# Nanobody replacements against a peptidase M41 domain

The target is a peptidase M41 domain-containing protein from Lentzea guizhouensis.

Target sequence: MMLNVSRRQSRQIELLTPAHHEAGHAVILVDGGISVESVQLFKSERGASRPYWGHVSTGLEVEECSRQQLEVCGVCAFAGAEAEAFYLMLVGFTQAEALDLAYSGAEDDLATLFREVLPRLRLQPEYLRSSAANAVHAQWPRIERIAAVLAVRMQVGPRDLG

Starting nanobody, numbered sequentially along the chain: QVQLQESGGGLVQAGGSLRLSCAVSGSISSIFALGWYRQAPGKQREFVASILNDGSTGYRDSVKGRFTISRDNAKNTVYLQMNSLKPEDTAVYYCNAFELSFVGPLKMESYWGQGTQVTVSS

Backbone model:
């Protein structure tokens, strides 16, 4: 009985953690004027260290972006981890634990930033991260709502993001 | 705790080549990305090239095909080979390291060298 409650709480966190990560990306993109086609969660392969992972689809290529859209993409690179860390703190992790966990899963986001986005910007990663943290806090009710829908449906589309 | 020292700048005619070097010391294992930025008079500092710890690279569009970033891990040195130089490449070039460390609290910091002048005459 106690074990079942603990297991259920652990499964909720395992699902809601990537849900908030992807909701952070999606809300920041939409708030910045970039259309999001879908956000999806997937169950990981057996034995993976994270039971769920996610993806945000925009259909937009970096070559097609305006300078303002590129800045939004740069902020977005940090927004997933910042939203994830904030969620983890709300469920009881210390700030240090939450940030370590969130950013250990964000290396692909940061790699994309350095390979694709930073080459087209004049902004520093530190500025983009600070902007992401501020934007995630300002948009938290929206991020939380989208994450909750995403965790139930495993997918959200444009109608959900409005 | 990362120190960066650039060298290799100078005066060169258009069409010429230069190789910049950046000696890296300190907490090298925590570096996520090494790179080069540049700043021309009256302009903002801009990204030129980066090389990540997995060896992948990124380049500003205006330098693709002309500039090559590389690193020598044995010497803890990052290089920028600049070919087919143009007057618009004239700037102070800065080496940059972006630290990402999970040892203790998350540490995410940029470190900068003092810069080396590149002047491309027409």

All structures and binding effects described here are computed, not measured.

## Leu106→Ile and Ser110→Asp

Q: What are Leu106→Ile and Ser110→Asp predicted to do to binding?

A: Weaken it greatly. In the starting binder's CDR3, Leu106 rests against target Leu99 and Tyr103, and Ser110 hydrogen-bonds to target Glu126. The mutant has no reliable pose. Aspartate may repel Glu126, though isoleucine's branching could also be responsible.

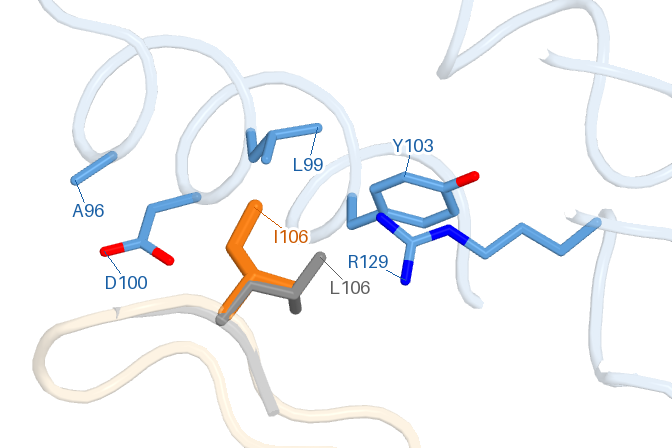
Leu106→Ile overlaid on the earlier pose near target Leu99 and Tyr103, with the old side chain gray, the new orange and the target blue. In every panel, a dashed line is a polar contact in that particular model; the description keeps to bonds found in a majority of the models.

## Phe32→Asp and Met108→Ile

Q: Would Phe32→Asp with Met108→Ile improve on the current lead, the starting design?

A: No, a large setback is predicted. In CDR1, Phe32 covers target Glu107, Leu110, Ala111 and Phe114, a mostly nonpolar helical patch; aspartate only grazes Phe114. The binder docks differently, and CDR3's Ile108 keeps target Tyr103 but trades Phe78 and Arg129 for Leu110.

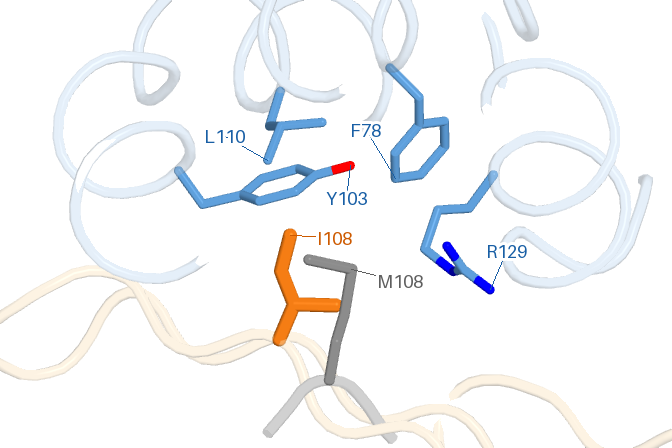
Met108→Ile with target Phe78, Tyr103, Leu110 and Arg129.

## Gly58→Leu and Leu106→Ala

Q: Are Gly58→Leu and Leu106→Ala likely to harm binding?

A: Yes, the predicted harm is severe, and no dependable pose emerges. Gly58 in CDR2 skims target Phe114, Arg115 and Pro119, where leucine may crowd the interface. Alanine at 106 is probably too short to cover target Leu99 and Tyr103.

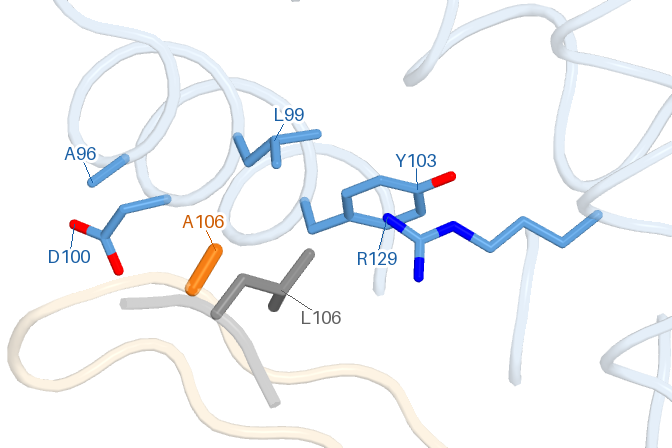
Leu106→Ala near target Leu99, Asp100 and Tyr103.

## Ser50→Phe and Ser110→Asn

Q: Is binding lost with Ser50→Phe and Ser110→Asn?

A: Yes, predicted binding declines sharply, leaving the pose uncertain. Ser50 in CDR2 sits at the edge of target Phe114, perhaps without room for a ring. Asparagine can form hydrogen bonds, but may not reproduce Ser110's geometry with target Glu126.

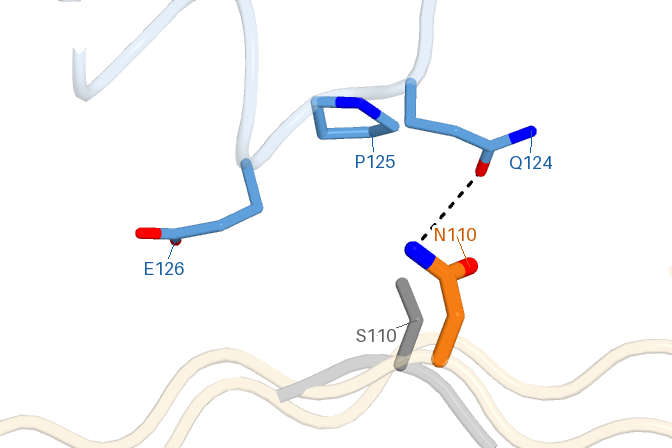
Ser110→Asn near target Gln124, Pro125 and Glu126.

## Phe32→His and Pro105→Asn

Q: Claim: the Phe32→His, Pro105→Asn mutant binds better than the current lead. Agree or disagree?

A: Disagree; it is predicted to bind far worse. Histidine, more polar than phenylalanine, retains only target Phe114, and CDR3's Asn105 loses proline's light touch on target Asp100. The pose shifts, and binder Glu46 loses its salt bridge to target Arg122.

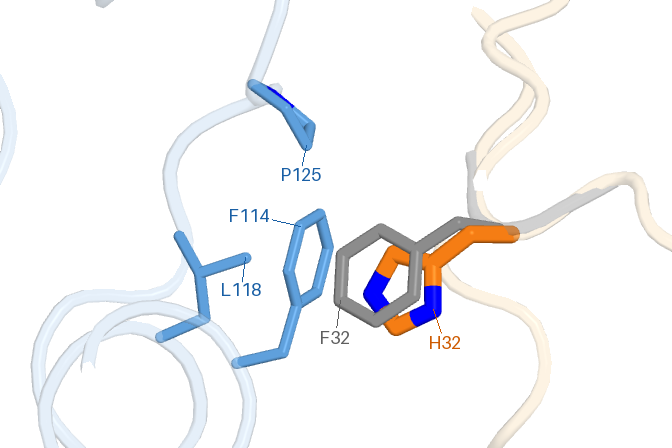
Phe32→His near target Phe114, Leu118 and Pro125, with the old binder overlaid on the new pose.

## Ser50→Pro and Gly58→Gln

Q: How do Ser50→Pro and Gly58→Gln affect binding?

A: It becomes much weaker in the model. Pro50 brushes target Phe114 as serine does, and Gln58 makes fuller contact with target Arg115 and Pro119. These contacts do not explain the decline; proline may disturb the binder's own strand.

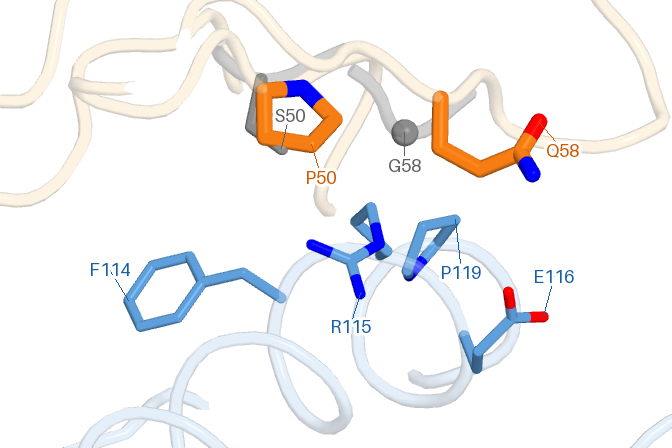
Gly58→Gln and Ser50→Pro with target Phe114, Arg115 and Pro119.

## Ser101→Asp and Ser110→Phe

Q: Would adopting Ser101→Asp and Ser110→Phe give a better binder?

A: Yes, an improvement is predicted, and this mutant becomes the current lead. Position 110 exchanges its hydrogen bonds to target Glu126 for ring packing against Phe114, Pro125 and Glu126. Binder Trp112 now hydrogen-bonds to Glu126 and binder Leu100 reaches target Leu110, although the Glu46 salt bridge goes.

CDR3 position 101 makes no lasting contact before or after. Burying nonpolar surface under Phe110 is thus the likelier explanation, but neither replacement is tested alone.

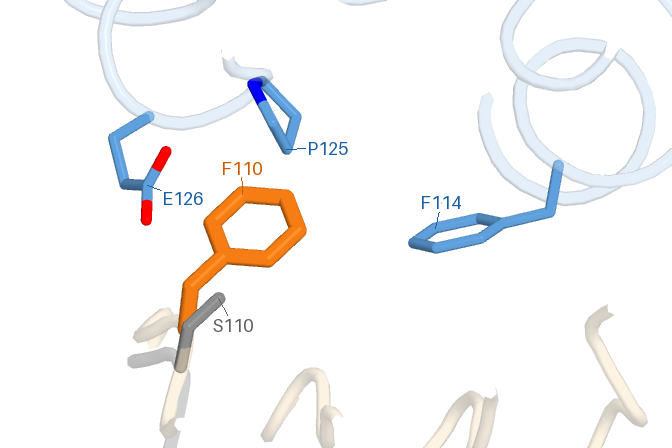
Ser110→Phe with target Phe114, Pro125 and Glu126.

## Phe32→Ile and Ala33→Gly

Q: Should Phe32→Ile with Ala33→Gly be expected to hurt binding?

A: Yes, heavily, and the model finds no convincing pose. Both original CDR1 residues lean on target Phe114. Isoleucine stays hydrophobic but lacks the ring's breadth, while glycine removes a methyl group, so coverage of the helix probably suffers.

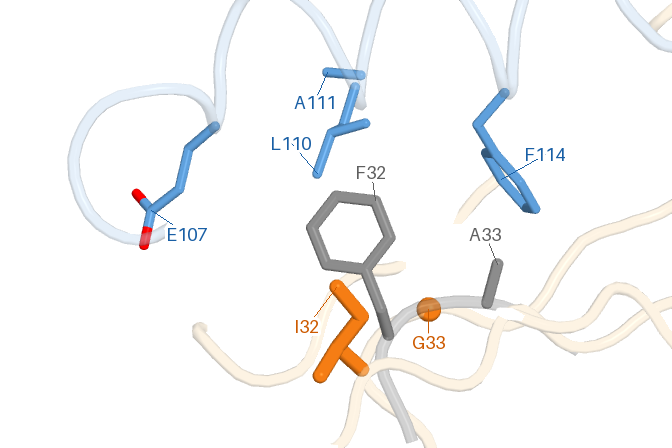
Phe32→Ile and Ala33→Gly near target Leu110, Ala111 and Phe114.

## Phe98→Leu and Phe110→Ile

Q: Does binding fall with Phe98→Leu and Phe110→Ile?

A: Yes, the predicted fall is steep, with no trustworthy pose. In the current lead, both CDR3 rings press against target Phe114. Smaller aliphatic side chains may fill this aromatic cluster poorly.

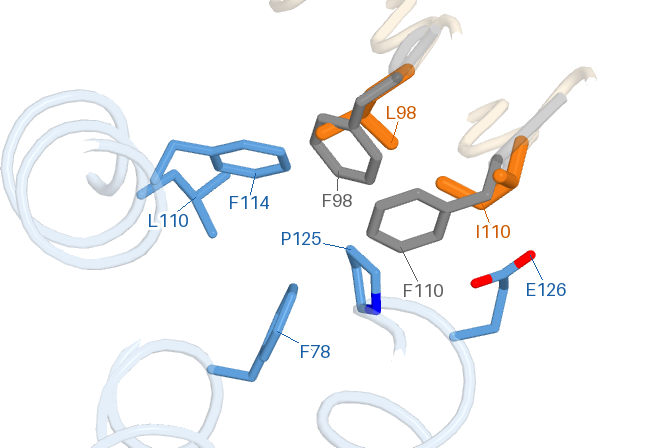
Phe110→Ile and Phe98→Leu near target Leu110, Phe114 and Pro125.

## Gly58→Lys and Phe98→Pro

Q: Claim: Gly58→Lys with Phe98→Pro outperforms the current lead. Agree or disagree?

A: Disagree; modelled binding is far worse and the pose unresolved. Lysine puts a long, positive side chain where glycine skims target Arg115. Proline removes a ring from target Phe114 and constrains the start of CDR3. Either could be damaging.

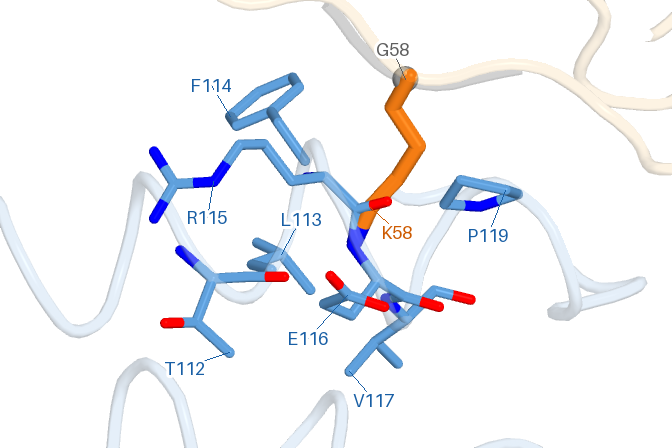
Gly58→Lys overlaid on the earlier pose near target Phe114, Arg115 and Glu116.

## Gly58→Ala and Phe102→Thr

Q: What consequence do Gly58→Ala and Phe102→Thr have for binding?

A: Predicted binding becomes stronger, and both replacements join the current lead. Ala58 nestles against target Arg115, which glycine only skims. In CDR3, Thr102 keeps phenylalanine's contacts with target Tyr103 and Ser104, suggesting that no ring is needed there.

In the framework, Arg45 gains a backbone-to-backbone hydrogen bond with target loop residue Leu123, and Glu46 regains its salt bridge with Arg122. The binder may seat better overall, though the credit cannot be divided.

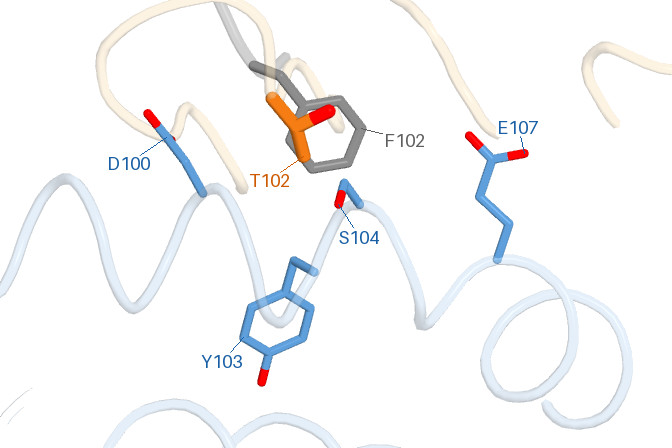
Phe102→Thr with target Tyr103, Ser104 and Glu107.

## Ala33→Tyr and Met108→Trp

Q: Would switching to Ala33→Tyr and Met108→Trp be an improvement?

A: No, the model predicts a major setback and cannot place the binder reliably. Ala33 already meets target Phe114, and flexible Met108 lies against target Phe78, Tyr103 and Arg129. Large, rigid rings may overfill either site.

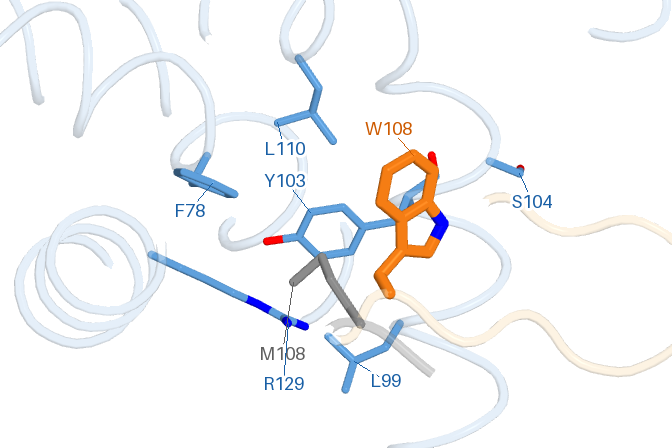
Met108→Trp near target Phe78, Tyr103 and Arg129.

## Phe32→Lys and Tyr59→Met

Q: Are Phe32→Lys and Tyr59→Met likely to be detrimental?

A: Yes, strongly so in the prediction, which yields no settled pose. Lysine could in principle pair with target Glu107, but probably covers Leu110, Ala111 and Phe114 poorly. Tyr59 in CDR2 only brushes target Pro119, so its share is unclear.

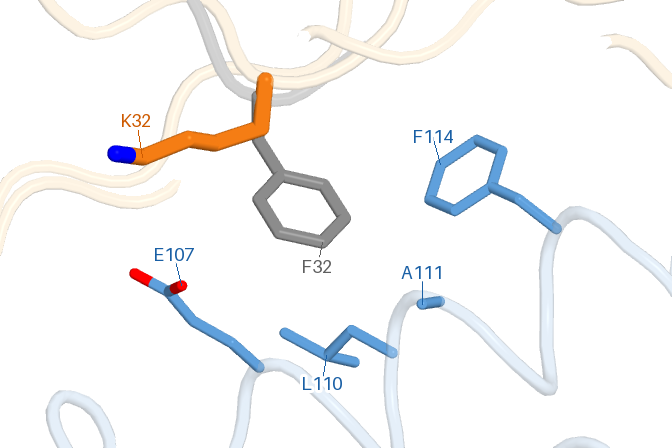
Phe32→Lys near target Glu107, Leu110, Ala111 and Phe114.

## Ser50→Thr and Ala58→Arg

Q: Is binding given up with Ser50→Thr and Ala58→Arg?

A: Yes, predicted binding drops greatly. Thr50 still just grazes target Phe114. Arg58 adds a salt bridge to target Glu116 and a hydrogen bond to Arg115's backbone, but brings like charge close to Arg115. Binder Arg45 and Glu46 lose their hold on target Leu123 and Arg122, so local gains may come at the framework's expense.

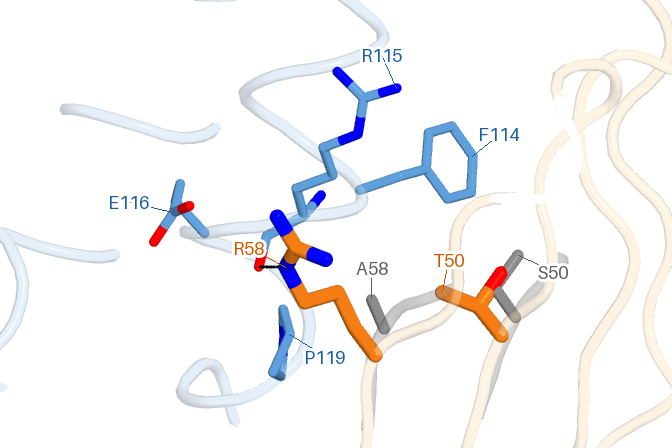
Ala58→Arg and Ser50→Thr with target Phe114, Arg115 and Glu116.

## Ser50→Arg and Ser56→Pro

Q: Claim: Ser50→Arg with Ser56→Pro makes a better binder. Agree or disagree?

A: Disagree; it is predicted to be much worse, with no credible pose. Arginine brings bulk and charge beside target Phe114. Proline cannot supply the hydroxyl with which CDR2's Ser56 presumably makes its hydrogen bond to target Arg115.

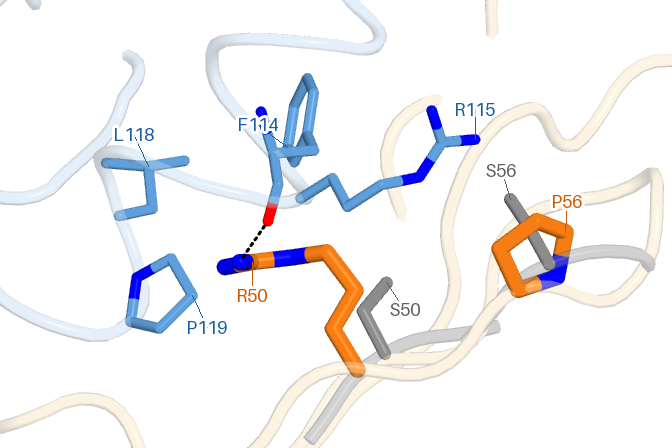
Ser50→Arg and Ser56→Pro near target Phe114 and Arg115.

## Ala33→Phe and Thr102→Tyr

Q: What happens to binding with Ala33→Phe and Thr102→Tyr?

A: It is predicted to weaken markedly. Phe33 still meets target Phe114, while Tyr102 keeps threonine's contacts and adds target Asp100 and a hydrogen bond to Glu107. Yet binder Tyr37 leaves target Pro125, and binder Arg45 leaves Leu123 and Gln124. The added bulk may lever the framework away.

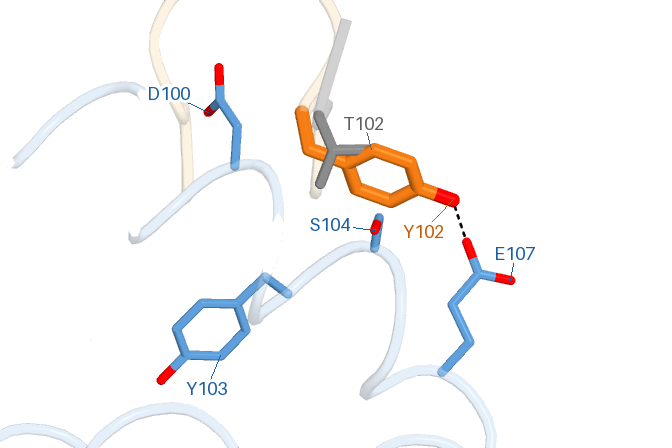
Thr102→Tyr with target Asp100, Tyr103, Ser104 and Glu107.

## Leu106→Met and Phe110→Ile

Q: Would the Leu106→Met, Phe110→Ile mutant be a step up from the current lead?

A: No, it is a large predicted step down. Met106 keeps the backbone hydrogen bond to target Asp100 and contact with Tyr103, but loses Leu99. Ile110 retains target Pro125 and Glu126 but misses Phe114. Binder Arg45 and Arg60 also lose hydrogen bonds to the target's backbone. Hydrophobicity alone seems insufficient without the right shape.

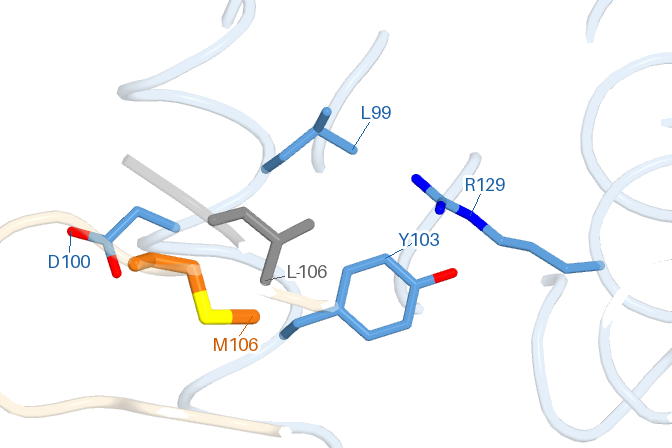
Leu106→Met with target Leu99, Asp100 and Tyr103.

## Phe32→Gly and Leu100→Pro

Q: Is harm to binding likely from Phe32→Gly and Leu100→Pro?

A: Yes, serious harm is predicted, and no firm pose appears. Binder Phe32 and Leu100 both cover target Leu110. Glycine removes one side chain entirely, while proline shortens the other and may bend CDR3.

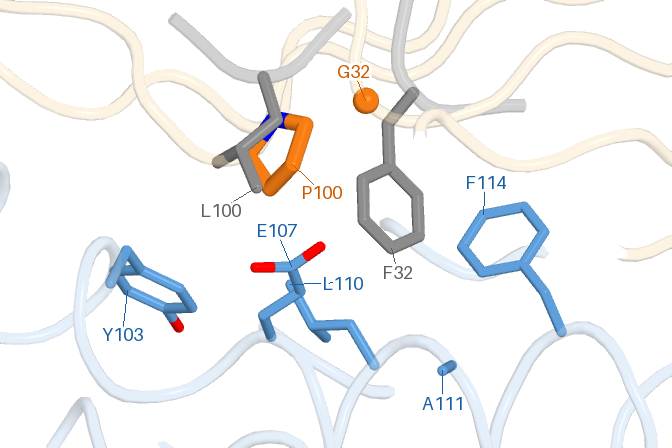
Phe32→Gly and Leu100→Pro near target Leu110, Ala111 and Phe114.

## The resulting design

The best design carries Gly58→Ala, Ser101→Asp, Phe102→Thr and Ser110→Phe. It is predicted to bind far better than the start, with a confidently modelled interface.

Its sequence: QVQLQESGGGLVQAGGSLRLSCAVSGSISSIFALGWYRQAPGKQREFVASILNDGSTAYRDSVKGRFTISRDNAKNTVYLQMNSLKPEDTAVYYCNAFELDTVGPLKMEFYWGQGTQVTVSS

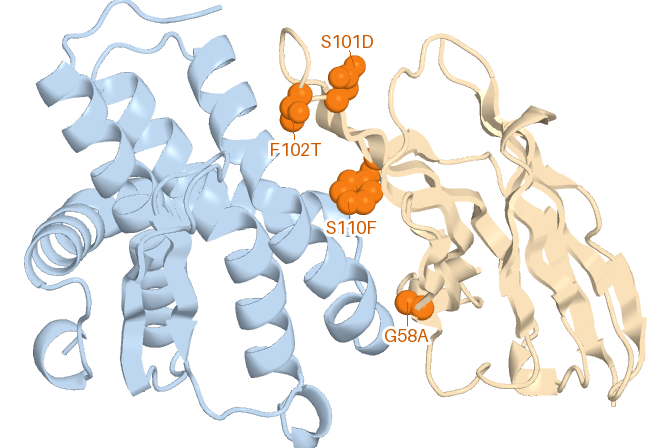
The final complex, with the target pale blue, the binder pale orange and the changed side chains as orange spheres.

## What this target wants

The predictions favor nonpolar coverage of the target helix around Leu110 and Phe114, using binder phenylalanines at 32, 98 and 110, supported by Ala33, Leu52 and Leu100. Around target Tyr103, they favor leucine at 106 and methionine at 108, with threonine sufficient at 102.

Beside target Arg115, the favored binder has a small alanine at 58, hydrogen-bonding Ser56 and salt-bridging Asp54. Its framework holds the target from Leu118 to Glu126 through packing by Tyr37, Phe47 and Trp112, hydrogen bonds from Arg45 and Arg60, and Glu46's salt bridge.

The predictions disfavor replacing those phenylalanines, changing Ala33 or Ser50, going beyond alanine's size at 58, and adding local contacts while the framework loses its grip. Because every mutant pairs two replacements, these preferences for individual positions remain inferences.